# Fitting a nanobody to a halobacterial DUF7344 domain

This site poses a problem of mixed chemistry: exposed aromatic and aliphatic side chains lie close to both acids and arginines. A binder has to cover the nonpolar surface while coping with charges of either sign. The target is a DUF7344 domain-containing protein from Halobacteria, and the binder is a nanobody. All structures here are modelled, so every effect on binding is a prediction rather than a measurement.

Target sequence: MTTETSNAESRTGTDSLPANTIFELLLDDQRRDALQYLSGKVGAVALEDLVAQVALRDGEASGTRVDAITAGFRHNHLPKLIDAAVVRYDTDAGTVERRPEAAALDPFLQLARRYEP

Starting nanobody: QVQLVETGGGLVQAGGSLRLSCAASGNILIILIAGWYRQAPGKQRELVAAIDFFGSTSYADSVQGRFTISRDNAKNAVYLQMNSLTPEDTAVYFCNALIIDVGSRGRAENYWGQGTQVTVSS

Computed backbone of the complex, before any changes:
């Protein structure tokens, strides 16, 4: 992805994330599902619980599927979420926690939730 | 079933303008975010402009001030007004959007258009 971050004043008006950052974070189904799950939690959650919830929303929670989703989170999704400062990950505890900056995603997550069955 | 179709590309002289349109068809409930990417031959595809449902926009540095993204939610359309074009803007332009359609109920899916050629002659 080419950068458009040469302008660094995105933190001025209540710290909304740039539209391209929101777009990138929400492109992937599993990242969206994870962000939805975290938006309803207080504090940190175990990565295994987050992955189990993501697998359940995909309609399948087999051990092999869960392992694959876990690897995708460790190697792809968590780095992107951490880099955007919307979550933090505690390696020792194995937990993920939503950061206050993730509030910028809430309008989109709430909007999508209105269309859930 | 959801389909994005780009129009408005073509040949234009440097300094000229073009307006690209992206029409989304199908049983669309909402377009959460949309954007335009471009790819010149032998180059990596780059994000040019993005717009979210609430109207917030972002632009690549190379097009800031010259290009304007907009959307018409009633028509499920996204537009890119391109002014002050230079030969370096020559590329295939792709519409990309995160869409919730009737069949997905609450789950947004990512869709790409087929692309439209923009050629800027000196």
């Amino acid at each position: 992805m080419t950068t458009e971050t040469s302008n660094a004043e995105s933190r001025t008006g209540t710290d909304s994330l740039p539209a391209n950052t929101i777009f990138e974070l929400l492109l992937d189904d599993q990242r969206r599902d994870a962000l939805q799950y975290l938006s309803g939690k207080v504090g940190a959650v175990a990565l295994e619980d987050l992955v189990a919830q993501v697998a359940l929303r995909d309609g399948e929670a087999s051990g092999t599927r869960v392992d694959a989703i876990t690897a995708g989170f460790r190697h792809n999704h968590l780095p992107k979420l951490i880099d955007a400062a919307v979550v933090r990950y505690d390696t020792d505890a194995g937990t993920v926690e939503r950061r206050p900056e993730a509030a910028a995603l809430d309008p989109f997550l709430q909007l999508a939730r209105r269309y859930e069955p | 079933q959801v389909q994005l179709v780009e129009t408005g590309g073509g040949l234009v002289q440097a300094g000229g303008s073009l307006r690209l349109s992206c029409a989304a068809s199908g049983n669309i409930l909402i377009i959460l975010i949309a954007g335009w990417y471009r790819q010149a031959p032998g180059k990596q595809r780059e994000l040019v402009a993005a717009i979210d449902f609430f109207g917030s926009t972002s632009y690549a540095d190379s097009v800031q001030g010259r290009f304007t993204i907009s959307r018409d939610n009633a028509k499920n359309a996204v537009y890119l007004q391109m002014n002050s074009l230079t030969p370096e803007d020559t590329a295939v332009y792709f519409c990309n959007a995160l869409i919730i359609d009737v069949g997905s109920r609450g789950r947004a899916e990512n869709y790409w258009g087929q692309g439209t050629q923009v050629t800027v002659s000196s």

Numbering runs sequentially along each chain and follows no antibody scheme. Every substitution is in the nanobody, and each mutant is compared with its parent, the best design up to that point.

## CDR contacts along the target helices

What happens when CDR1 changes from I to H at position 33?

The mutant is a poorer predicted binder, and the parent stays. Binder I33 rests against target I22 and F23, whereas the histidine mutant cannot be placed reliably. A polar ring plausibly suits this oily patch less well.

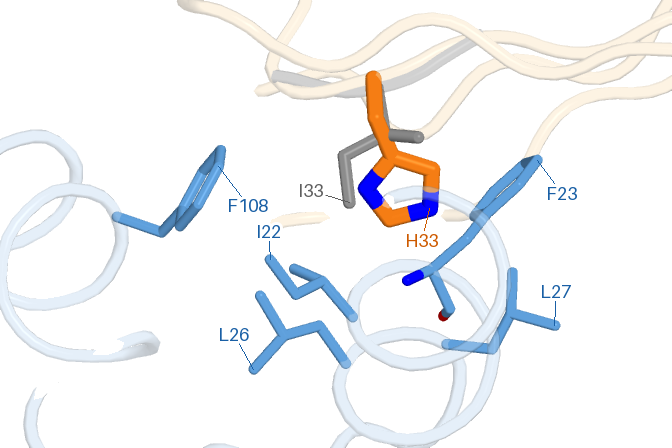
I to H at position 33 is overlaid on the parent's pose near target I22 and F23, with the old side chain gray, the new one orange and target residues blue. These views use one predicted model apiece and draw its polar contacts as dashes; the discussion ignores those that don't recur across predictions.

How does a mutant fare with A to S at position 34, S to L at 56, Y to F at 59 and L to Q at 98?

It is inferior by the score and is set aside. In the parent, L98 lies against target L26, while binder A34 and S56 only graze the target and Y59 makes no lasting contact. The mutant's pose is uncertain. Putting an amide beside a leucine may be costly, but that substitution is not isolated.

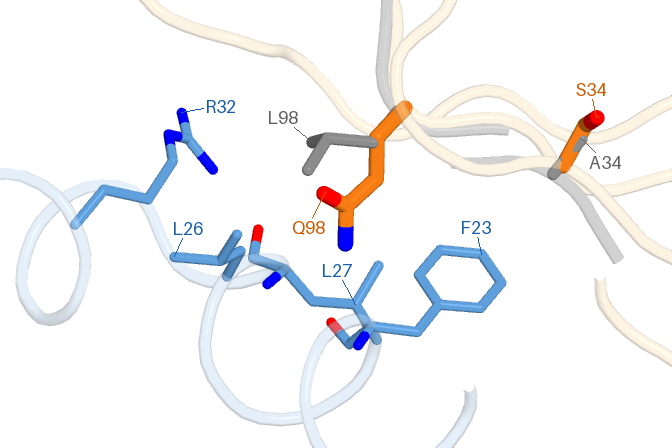
L to Q at position 98 and A to S at 34 are overlaid on the parent's pose near target F23, L26, L27 and R32.

What about F to I at position 54, T to W at 57, G to D at 106 and R to Y at 107?

Together they are expected to hurt, and none is kept. Binder F54 originally covers target P107 and F108, binder G106 forms a backbone hydrogen bond with target Y115, and binder R107 makes a salt bridge to target D33. No dependable pose emerges afterward. Tyrosine cannot replace the salt bridge, which is one of several possible causes.

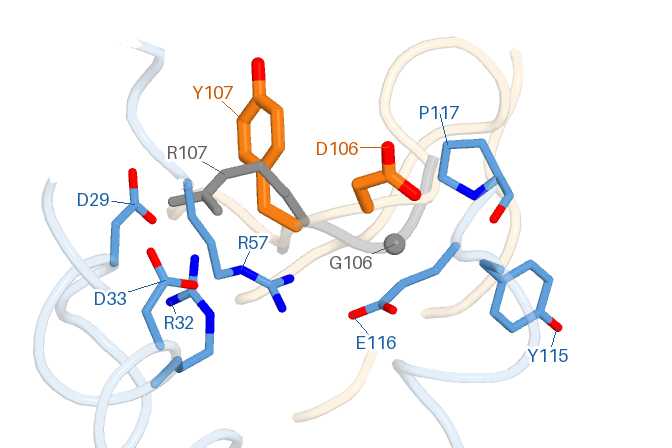
R to Y at position 107 and G to D at 106 are overlaid on the parent's pose near target D33, R57 and Y115.

What follows from L to F at position 29, L to G at 32, I to L at 33 and L to I at 98?

The set is predicted to be deleterious and is dropped. In the parent, these side chains meet target Y115, L111, the I22 and F23 pair, and L26, respectively. The mutant has no trustworthy placement. Since no polar side chain is added, altered shape or the flexibility of glycine may be responsible.

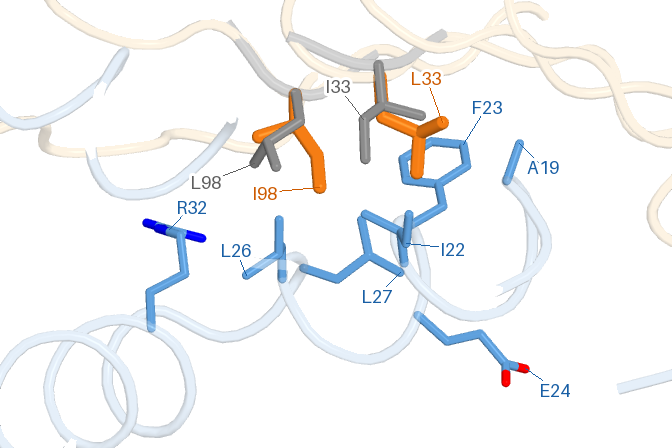
I to L at position 33 and L to I at 98 are overlaid on the parent's pose near target I22, F23, L26 and L27.

## CDR3 and its neighboring loops

What does E to K at position 109 do?

It gives a better predicted binder, which becomes the parent. The CDR3 glutamate brushes target R32, and the lysine brushes both R32 and D29. The pose shifts, bringing binder R107 against target R57 and taking binder I33 off target I22. A positive charge may suit the nearby acid, although such light contacts do not fully explain the gain.

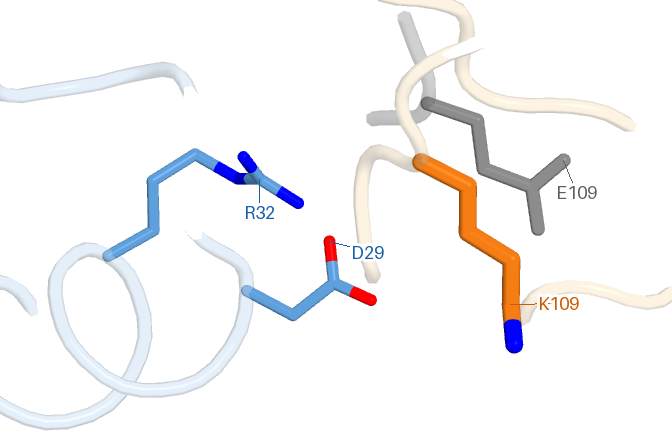
E to K at position 109 is shown beside target D29 and R32.

How do I to Y at position 30, D to W at 52, F to N at 54 and S to Y at 58 compare with this parent?

They bring a predicted loss and are discarded. Binder I30 had touched target L111 and Y115, while the CDR2 residues had covered target A19, F23, P107 and F108. The new arrangement is unresolved. Larger rings could crowd this surface, and asparagine gives up an aromatic face.

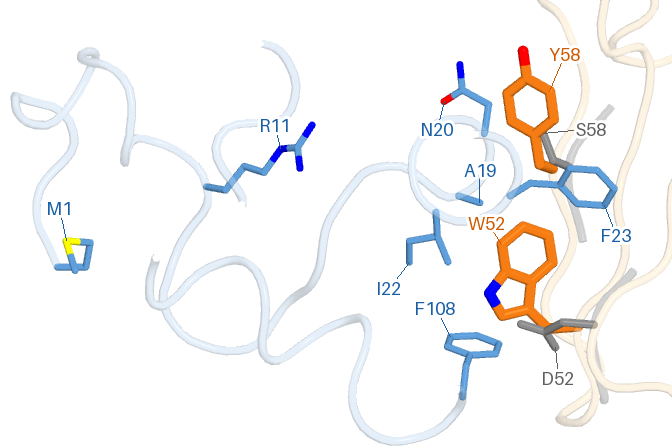
D to W at position 52 and S to Y at 58 appear with target A19, N20, F23 and F108.

What is the effect of I to M at position 30, G to Q at 55, R to Y at 105 and N to W at 110?

The mutant is far inferior by the score, so the parent stands. Before the change, binder I30 meets target L111 and Y115, binder R105 leans on target P117, and binder N110 skims target L27 and D29. With no reliable pose for the mutant, the contacts cannot say why the drop is so large.

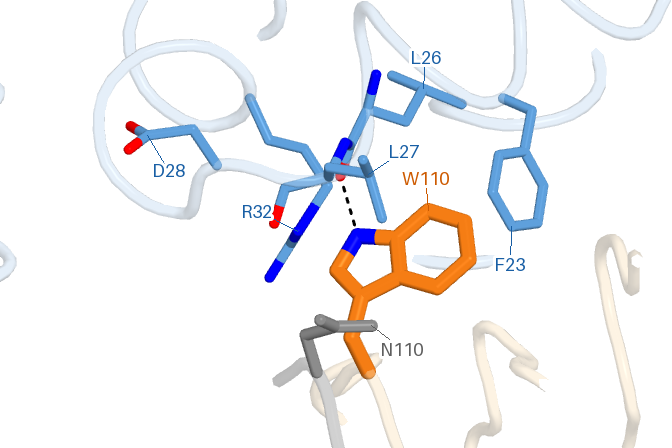
N to W at position 110 is drawn with target F23, L26, L27, D28 and R32.

Where do F to I at position 54, S to Y at 58, G to I at 106 and A to W at 108 leave the design?

It is a poorer predicted binder and is not adopted. In a shifted pose, binder W108 retains the backbone hydrogen bond to target R32 and presses against target R32, F108, L109 and A112. Binder I54 loses the contact with target P107 and F108, which binder F53 takes over. Binder Y58 meets target N20 instead of A19, and binder I106 has no stable partner. The added packing apparently fails to offset the rest of the rearrangement.

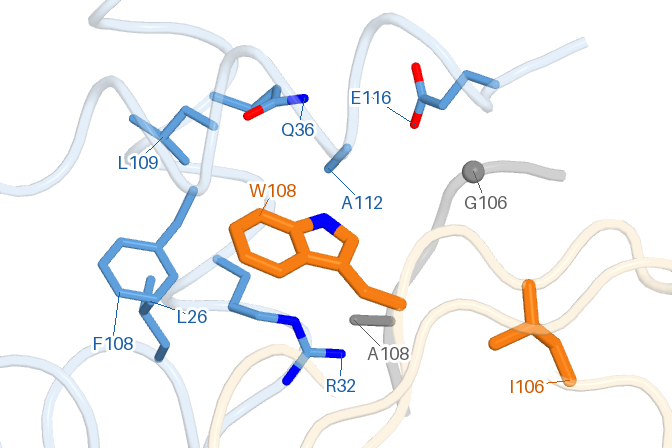
A to W at position 108 and G to I at 106 appear among target R32, F108, L109, A112 and E116.

## The surface around target L111, A112 and Y115

How does I to V at position 100 fare alone?

It is predicted to be deleterious, and the parent keeps isoleucine. Either CDR3 side chain sits against target A112 and Y115, and the mutant even adds a hydrogen bond from binder S58 to the backbone of target N20. Valine is a carbon smaller and may fill the space less well in this parent, but the contacts show no clear cause.

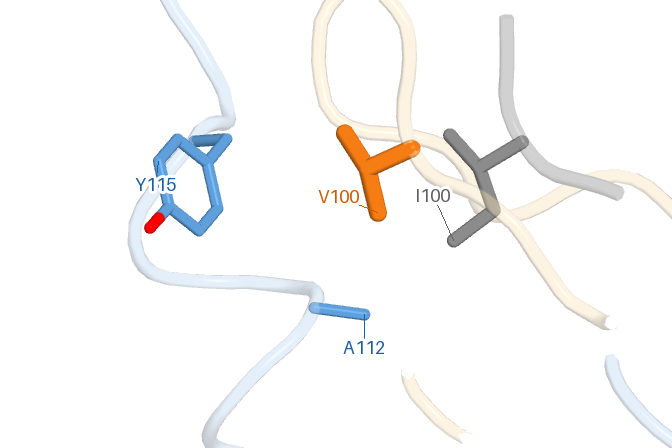
I to V at position 100 is shown against target A112 and Y115.

What if I to V at position 100 comes with I to V at 99, R to G at 105 and K to E at 109?

The predicted loss is large, and the mutant is rejected. Its placement is too uncertain to read. Glycine removes the side chain that lies on target P117, and glutamate reverses the earlier favorable substitution near target D29 and R32. Both may add to any cost of valine.

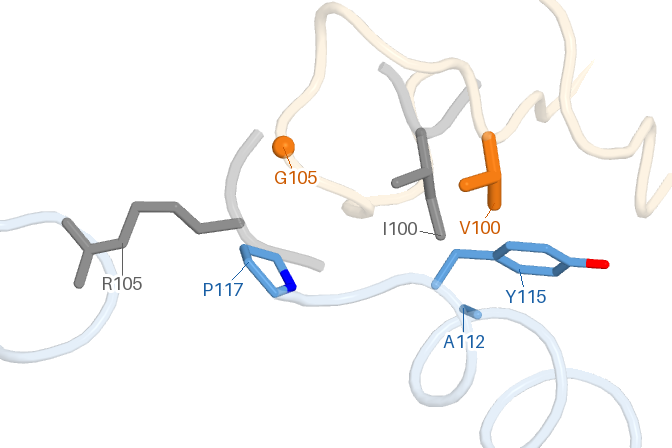
I to V at position 100 and R to G at 105 are drawn with target A112, Y115 and P117.

What if I to V at position 100 comes with I to S at 28, L to I at 32 and S to R at 104?

This mutant is far superior by the score, and all four substitutions pass into the new parent. Binder I32 keeps the leucine's contact with target L111 and also reaches A112, which binder V100 gives up while staying on target Y115. Binder V102, L47 and R107 gain contacts with target Y115, E24 and E116, respectively. Binder L29 leaves target Y115, and binder R105 leaves target P117.

Binder positions 28 and 104 have no persistent contact before or after. Redistributed packing may explain the gain, but no single substitution can be credited. A change that is unfavorable alone can still belong to a favorable combination.

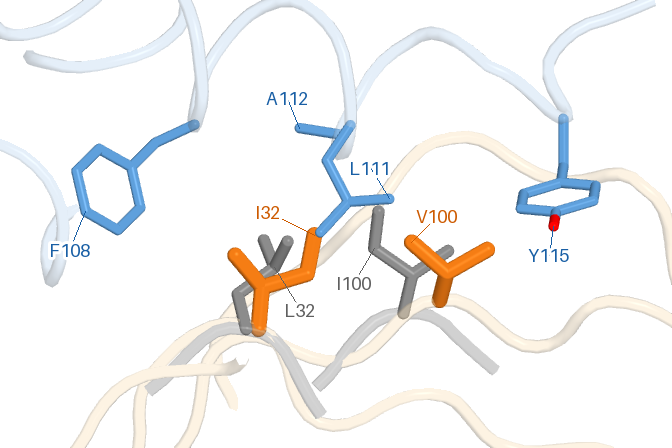
L to I at position 32 and I to V at 100 appear with target F108, L111, A112 and Y115.

## The charged cluster and the CDR2 face

What comes of A to K at position 108?

It is expected to hurt badly, so alanine stays. This CDR3 alanine touches target A112 and hydrogen-bonds through its backbone to target R32. Lysine gains a salt bridge to target E116, but loses that hydrogen bond and sits near the positive target residues R32 and R57. The bridge from binder R107 to target D33 also disappears, as does packing by binder I32 on target A112 and by binder F54 on target F108. Repulsion and bulk probably outweigh the new ion pair.

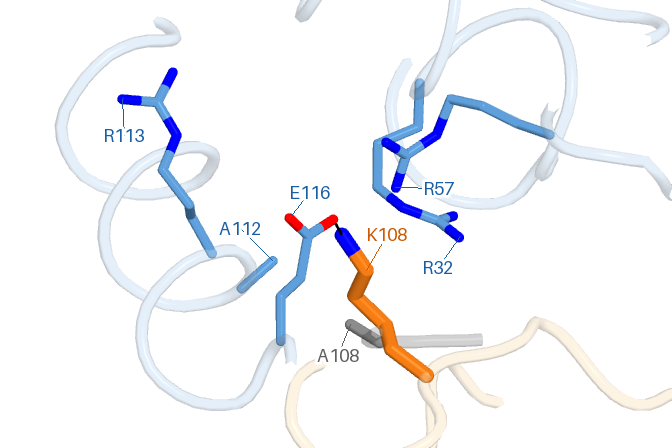
A to K at position 108 is shown among target R32, R57, A112 and E116.

How does the design respond to F to Y at position 53, S to Q at 58, Y to R at 59 and L to I at 98?

The combination is predicted to be roughly neutral, and the parent is retained. Binder Y53 still meets target L111, and binder R59 makes no regular contact. Binder Q58 keeps target N20 but loses A19 and F23, while binder I98 trades target R32 for L26 and L27. Binder L47 leaves target E24, and binder N110 loses its hydrogen bond to target R32. These gains and losses may cancel.

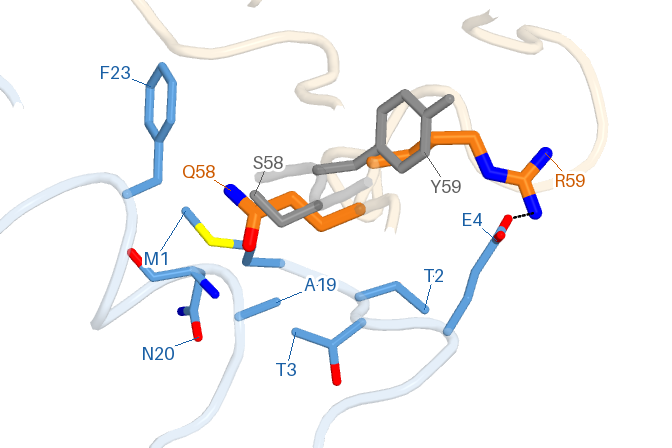
S to Q at position 58 and Y to R at 59 appear with target A19, N20, F23 and the N-terminal residues M1 to E4.

What does R to L at position 107 do?

It yields a poorer predicted binder and is not carried forward. The arginine pairs with target D33, hydrogen-bonds to the backbone of target R57, and lies along target R57 and E116. Leucine keeps only the E116 contact. New links from binder N110 and W112 to target L27 do not compensate, suggesting that arginine's polar bonds are worth its closeness to another positive charge.

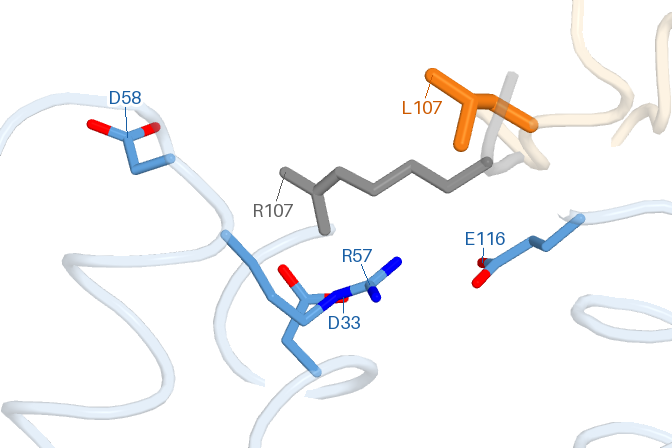
R to L at position 107 is drawn with target D33, R57, D58 and E116.

What does F to L at position 53 do?

It is predicted to be beneficial, and the mutant becomes the parent. Both CDR2 side chains rest on target L111, so this contact needs no aromatic ring. Elsewhere, binder G106 regains its backbone hydrogen bond with target Y115. The smaller leucine may let the loops settle more comfortably.

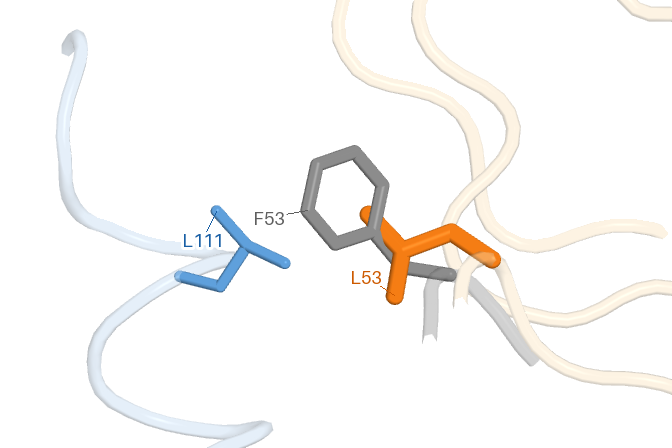
F to L at position 53 is shown beside target L111.

How does A to Q at position 50 turn out?

The mutant is a far poorer predicted binder and is dropped. The methyl group of this CDR2 alanine sits directly against target F23, and the glutamine mutant finds no convincing pose. There is probably little room here for a long, polar side chain.

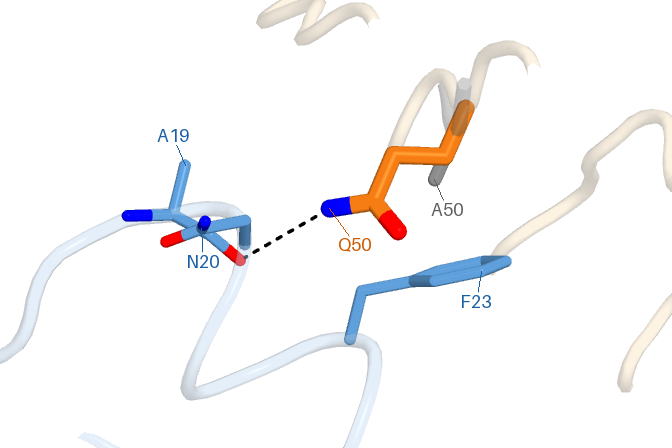
A to Q at position 50 appears with target A19, N20 and F23.

## CDR3 beside the target's C-terminal segment

What is the effect of R to P at position 105?

The score is about unchanged, and the parent keeps arginine. Both residues make only glancing contact with target Y115 and P117. In this parent, the position seems to need no charge and to tolerate proline's restricted backbone.

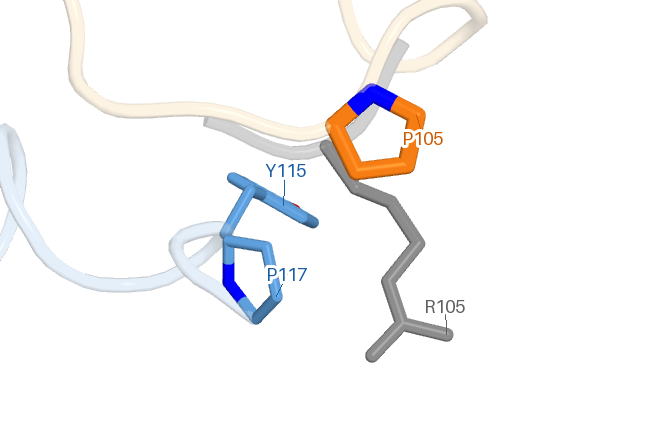
R to P at position 105 is drawn beside target Y115 and P117.

What happens with A to L at position 108?

The result is a predicted loss, and alanine is retained. Leucine still touches target A112, but the backbone hydrogen bonds to target R32 and A112 are gone. Binder G106 and V102 lose their contacts with target Y115, and binder I32 loses target A112. Since uncharged leucine also fares poorly, size may be a problem it shares with lysine and perhaps tryptophan.

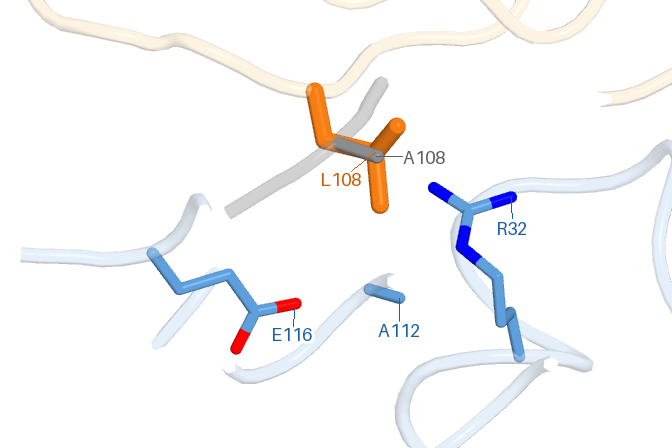
A to L at position 108 is shown with target R32, A112 and E116.

## The assembled interface

The best design is the parent formed by F to L at position 53. It also carries I to S at 28, L to I at 32, I to V at 100, S to R at 104 and E to K at 109. It is a far better predicted binder than the starting nanobody, and its interface is modelled with confidence.

Final sequence: QVQLVETGGGLVQAGGSLRLSCAASGNSLIIIIAGWYRQAPGKQRELVAAIDLFGSTSYADSVQGRFTISRDNAKNAVYLQMNSLTPEDTAVYFCNALIVDVGRRGRAKNYWGQGTQVTVSS

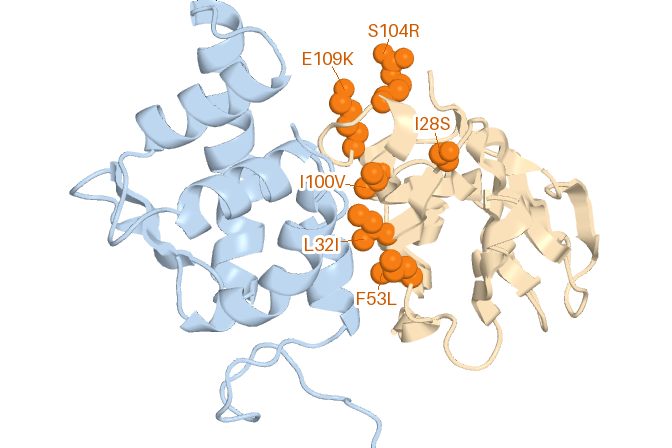
The whole complex shows the target in pale blue and the binder in pale orange, with side chains that differ from the start as orange spheres.

The predictions favor aliphatic side chains over the target's nonpolar surface. Binder I33 covers target F23, L26, L27 and F108, and the small binder A50 fits against target F23, alongside binder D52 and S58. Binder I32 and L53 meet target L111, while binder I30, V100 and V102 gather around target Y115.

At the charged cluster, they favor arginine at binder position 107 to pair with target D33, and lysine over glutamate at 109. Binder G106 and A108 let the CDR3 backbone hydrogen-bond to target Y115, A112 and R32, and binder N110 bonds to target D28, D29 and R32. Binder position 105 appears more permissive.

The models disfavor histidine at binder position 33, glutamine at 50, leucine in place of arginine at 107, and bulk at 108, especially when it brings a positive charge near the target's arginines.